A methionine on a loop, with cysteines nearby, marks one side of the binding site on the heat-inducible protein of Candidatus Ornithobacterium hominis. Beside it runs a sheet of mixed aromatic and polar residues, against which an 84-residue minibinder lays its own strands.

Target: MKKSLLYISLSVFMLSCSPMPMKKKVNVDDLYGTWFLQNDNQAELGFEKQKLHLTFSQEDNENKVSGFAGCNNFFGVFNSHQNNLKITQLGLTRMACPELDVEQDYIELLDKVNRFERSGENLYLYQDNLLLLHYKK

Starting binder: QDAIVYEGKIYMNIFIPLGETKNVSIQLFIDKEEKNYKLSVWTVGKKQDIKEIETDDLEKIKKEFKKAVEKYGIDFKEYEKYFQ

Co-folded model of the target and the binder:
Amino acid sequence: MKKSLLYISLSVFMLSCSPMPMKKKVNVDDLYGTWFLQNDNQAELGFEKQKLHLTFSQEDNENKVSGFAGCNNFFGVFNSHQNNLKITQLGLTRMACPELDVEQDYIELLDKVNRFERSGENLYLYQDNLLLLHYKK
Amino acid sequence: QDAIVYEGKIYMNIFIPLGETKNVSIQLFIDKEEKNYKLSVWTVGKKQDIKEIETDDLEKIKKEFKKAVEKYGIDFKEYEKYFQ
Repeated sequence: MKKSLLYISLSVFMLSCSPMPMKKKVNVDDLYGTWFLQNDNQAELGFEKQKLHLTFSQEDNENKVSGFAGCNNFFGVFNSHQNNLKITQLGLTRMACPELDVEQDYIELLDKVNRFERSGENLYLYQDNLLLLHYKK
Repeated sequence: QDAIVYEGKIYMNIFIPLGETKNVSIQLFIDKEEKNYKLSVWTVGKKQDIKEIETDDLEKIKKEFKKAVEKYGIDFKEYEKYFQ
């Protein structure tokens, strides 16, 4: 599962590479909002009927992340500096459902994220140069 | 969005977008064999808040779920079948 997800993410990155120069500095404002996991990315993870999403927000000067991981909702905090991104303190609700193994894989990918890029309505989450997750607004 | 029915159990997650960074997620789990019922209401926005209920009382979880979905304009009738 993880190895195939990594290969698919790498292929998407290579196909989606844009030659356009970056004109403005990346800012945490580029993260805020609700993002939906791209259908191909979701299908590769094994989610056929669920719609995975996450929300980056700020509450009381604390950067928070929350979303749906396929079976459970999750919540946590994030730190962002330029294009660096780290999601920590991940907690999940305690629902039981048949997709728990696939959900665990997705949560592990979120734990590995250390960088992001945004292009319009597309958000790309990376571990170094390896594309892990692709979301759309 | 839709319920997953498996091994005599029911699971569902209802996502309710309210704004760019505002949303509510309502999760319901029903296991009638073990009499284990769970409801989770996760609110994201100006304040993040989570309400969780675990009970062996089907009428209680039905009542709380109905209250949760109707608060956001969702008709409980489309879910009534999952409570029998």

All structures here are computed, and each mutation's effect is inferred from a prediction, not measured. Each design is made from and compared with the reference, the best so far, which is initially the starting binder.

Q: What does S40I, on the binder's fourth strand, do?

A: The design ranks about the same and is not kept. Serine only grazes target T93 and M95, while isoleucine rests against them. Binder Y11 meanwhile gains target P98 but loses C71, and binder Y6 loses target C97, which may offset the new packing.

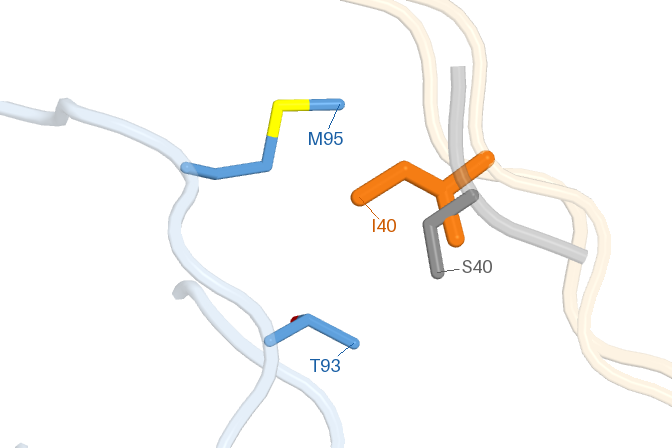
S40I beside target T93 and M95, with the old side chain gray, the new one orange and target residues blue. Throughout, dashed lines are the polar contacts of just the one model drawn; the text counts only contacts that most of the models share.

Q: How does I4Y+K38Q+S40I, spanning the first and fourth strands, fare?

A: It ranks higher and becomes the reference. Binder position 4 leaves target P98 for K49 and Q50. Binder Q38 bonds to the target backbone at A96, where lysine reaches R94, and binder I40 covers target T93 and M95. The backbones of binder D2 and N13 also gain hydrogen bonds to target Q50. S40I alone is neutral, but no single mutation can be credited.

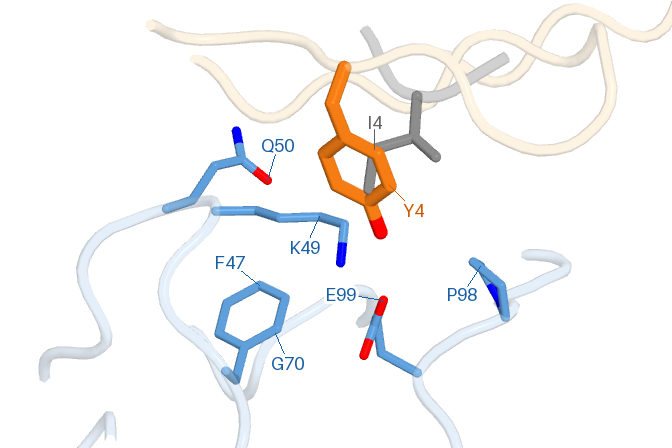
I4Y with target F47, K49, Q50 and P98.

Q: What follows from F15L+N23E+Q27L, on the second and third strands?

A: This design ranks far lower. Binder L15 keeps target H53 but loses the ring's contacts with T34 and F36. Binder E23 bonds to target H53 as well as T55. Binder L27 lies against target F68, N72 and M95, without glutamine's hydrogen bonds. Lost aromatic packing is plausibly a cost, but the effects cannot be separated.

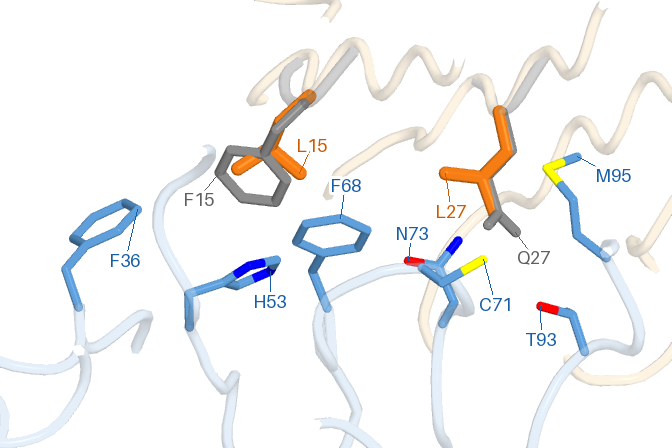
Q27L and F15L with target F36, H53, F68, N73 and M95.

Q: And Q27E alone?

A: It ranks far lower. Glutamate keeps hydrogen bonds to target N73 and T93 but loses the one to the C71 backbone, and binder D2 and Y4 lose target Q50. A likely cause is an unpaired charge placed in the interface beside target M95.

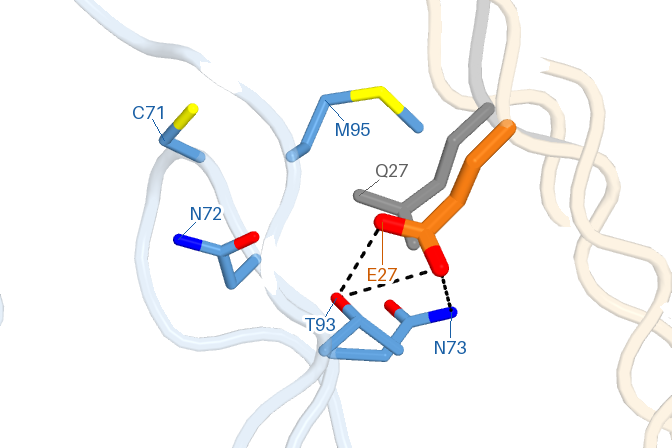
Q27E amid target C71, N73, T93 and M95.

Q: What is the effect of E20R, in a binder loop?

A: The design ranks lower. Glutamate forms a salt bridge with target K137 while its backbone bonds to target T34. Arginine gives these up for target D29 and Y32 and brings a positive charge near K137. Its new salt bridge with D29 apparently does not compensate.

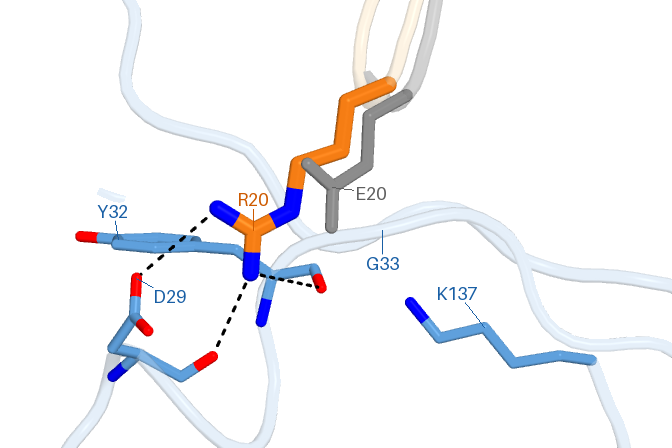
E20R near target D29, Y32 and K137.

Q: Where does N13Q, on the second strand, rank?

A: Far lower than the reference. Glutamine still touches target F68, but the backbone bond to target Q50 disappears, and binder Q27 loses its bond to target T93. The longer side chain may displace its neighbours, though the contacts do not fully explain so large a drop.

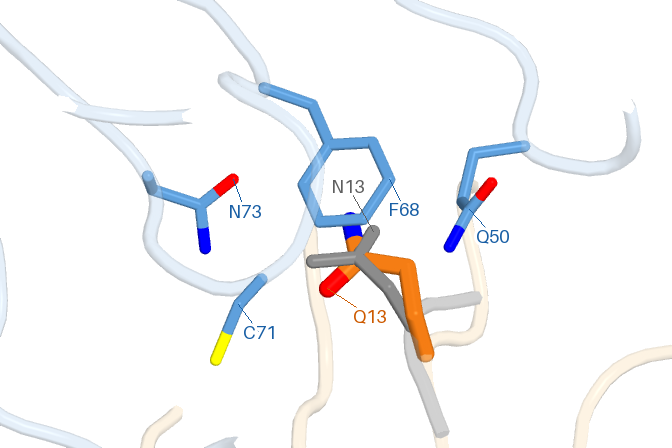
N13Q with target Q50, F68 and N73.

Q: What happens with E20P?

A: Proline ranks lower. It preserves the backbone bonds to target T34 but cannot pair with target K137, and binder Q27 loses some contact too. Arginine and proline both remove the K137 salt bridge, suggesting that the negative charge matters.

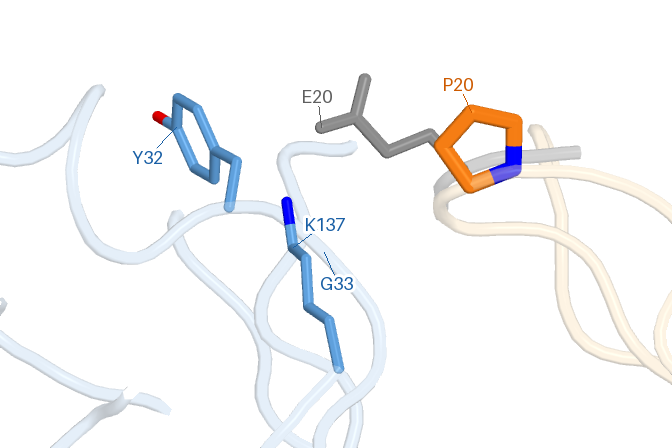
E20P near target Y32, G33 and K137.

Q: How does Q27M compare?

A: It ranks higher and is the new reference. Methionine trades glutamine's hydrogen bonds for packing across target N72, N73, T93 and M95, while binder S25 gains a bond to N73. A flexible, uncharged chain seems to suit this spot, so glutamate's result probably reflects charge more than a missing bond.

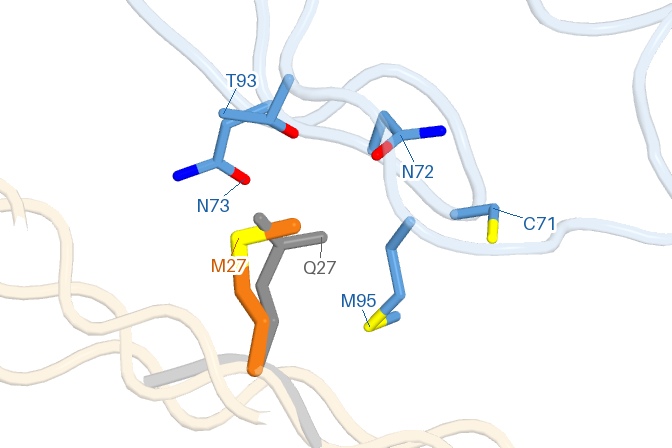
Q27M amid target N72, N73, T93 and M95.

Q: What does V44L, on the fourth strand, change?

A: The ranking holds about level, and valine stays. Valine skims target S57 and S66, whereas leucine reaches T55. Extra hydrocarbon against this polar patch seems to add little.

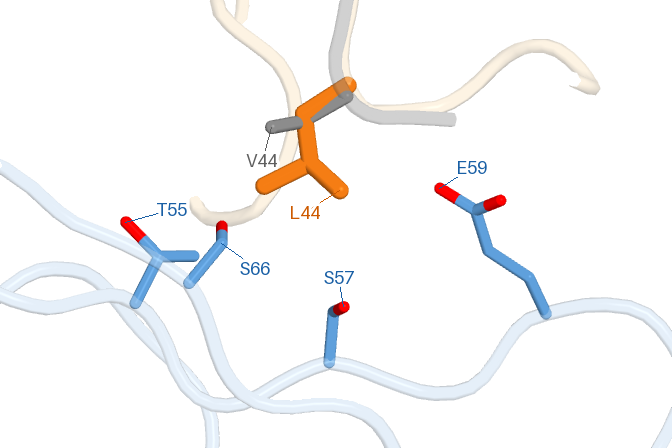
V44L with target T55, S57 and S66.

Q: What about Q38L, on the same strand?

A: Leucine ranks lower. In the reference, glutamine bonds to the target backbone at R94 and A96 and leans on M95. Leucine makes no lasting contact, and binder F29 loses target A96. This stretch of backbone appears to favor a polar partner.

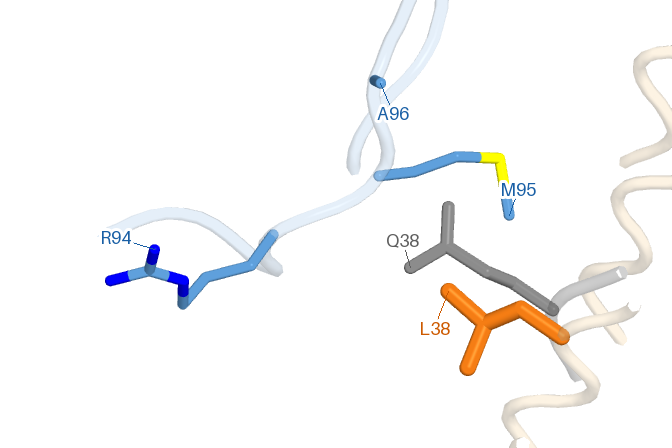
Q38L beside target R94, M95 and A96.

Q: How does S25Y, on the third strand, turn out?

A: It roughly ties with the reference and is set aside. Serine's hydrogen bond to target N73 gives way to one with H53, plus ring packing on H53, G67 and N73. Binder M27 loses target N73 and binder Q38 loses target R94, perhaps cancelling the gain.

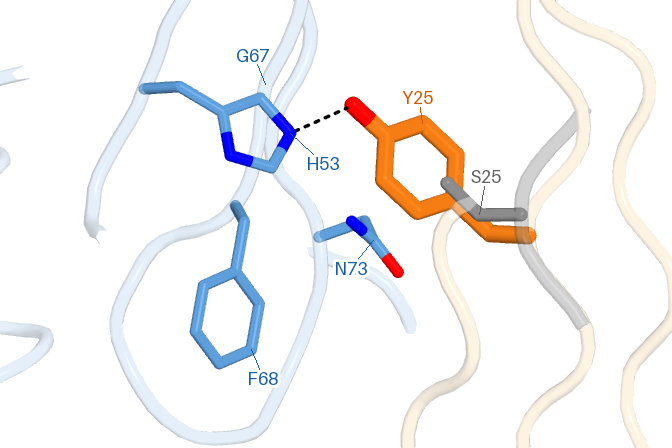
S25Y with target H53, G67 and N73.

Q: What comes of W42F, on the fourth strand?

A: The design ranks far higher and takes over as the reference. Tryptophan contacts target F75 and T93, while phenylalanine settles against S66, N73 and F75. Binder Q48 and I50 also close in on target F75, suggesting that the smaller ring lets the surfaces fit more snugly.

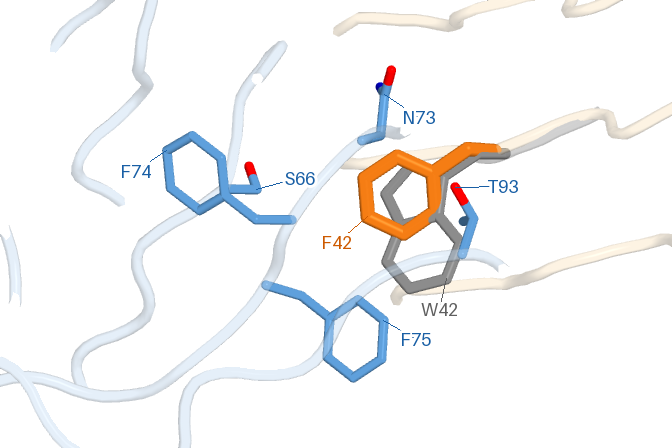
W42F with target S66, N73, F75 and T93.

Q: Where does V44G land?

A: About level, so valine remains. Glycine scarcely meets target S66. The backbones of binder G45 and K47 gain bonds to target S66 and E59, respectively, while binder Y4 and F15 lose contacts. With leucine also neutral, this side chain seems to matter little.

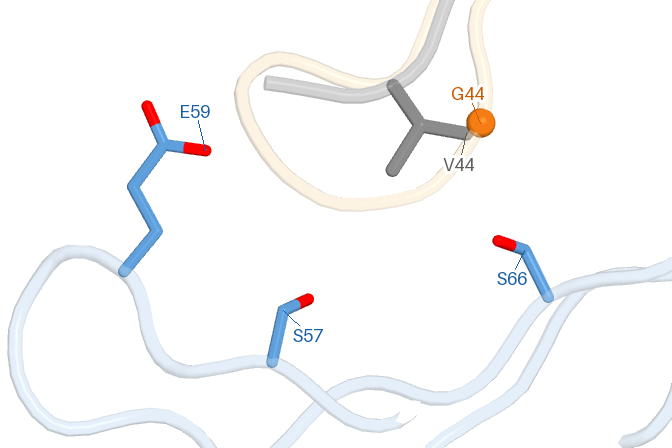
V44G near target S57, E59 and S66.

Q: What does N13A do?

A: It ranks lower. Alanine retains contact with target F68 but lacks the bonds that asparagine makes in this reference, to target N73 and, through its backbone, Q50. Packing alone appears insufficient.

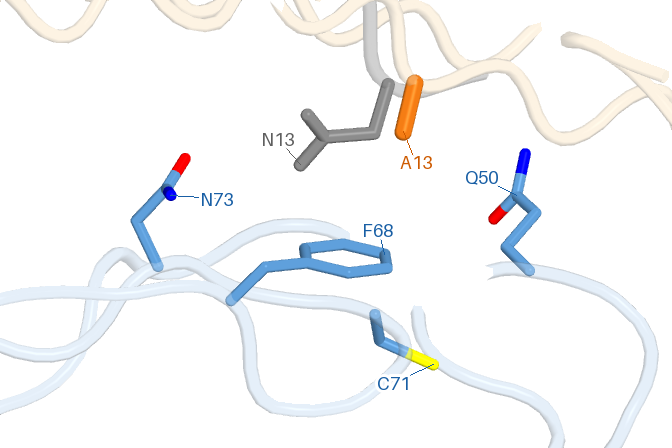
N13A with target Q50, F68 and N73.

Q: How does F42K fare?

A: Lysine ranks far lower. It touches target N73 but loses S66 and F75. Replacing a ring with a charged chain probably forfeits the aromatic packing and adds the cost of stripping water from a charge.

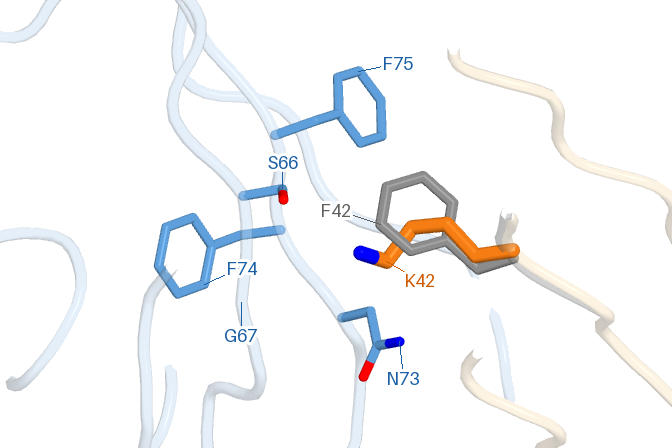
F42K with target S66, N73 and F75.

Q: What is the result of N13R?

A: This design ranks lower. Arginine keeps target F68 and the backbone bond to Q50, and adds side-chain bonds to target Q50 and H53. It loses target N73, however, and binder Y4 and F15 shed contacts. Alanine, glutamine and arginine all trail asparagine, whose short amide seems to have the appropriate reach.

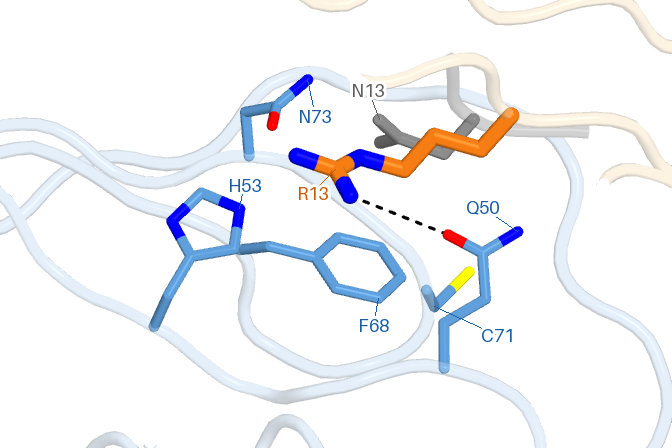
N13R with target Q50, H53, F68 and N73.

The best design overall is I4Y+Q27M+K38Q+S40I+W42F, which ranks far higher than the start and has a confidently predicted interface.

Final binder: QDAYVYEGKIYMNIFIPLGETKNVSIMLFIDKEEKNYQLIVFTVGKKQDIKEIETDDLEKIKKEFKKAVEKYGIDFKEYEKYFQ

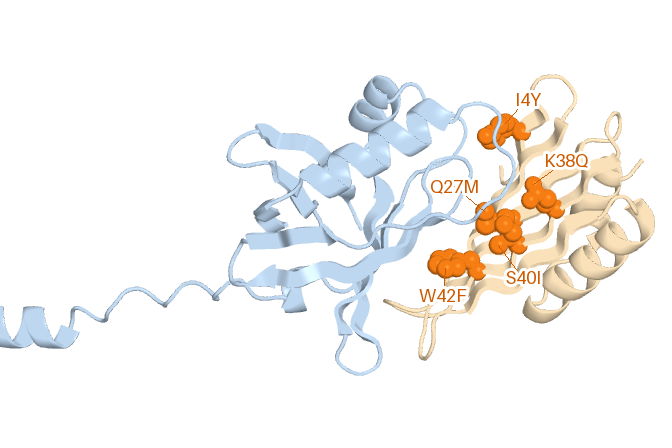
The final complex, with the target pale blue, the binder pale orange and side chains that differ from the start as orange spheres.

The predictions favor a binder with phenylalanine at 42 against target F75 and methionine at 27 against target N73, T93 and M95. Around this packing they favor polar binder residues: asparagine at 13 by target F68 and N73, glutamate at 20 facing target K137, and glutamine at 38 along the target backbone at R94 and A96. Binder Y4 and I40 belong to a favorable combination and binder F15 covers target F36, but their individual worth is unresolved. Binder position 44 tolerates leucine or glycine, and 25 tolerates tyrosine.

In the binder, the predictions disfavor glutamate at 27, lysine or the bulkier tryptophan at 42, leucine at 38, loss of the acid at 20, and a longer or shorter side chain at 13.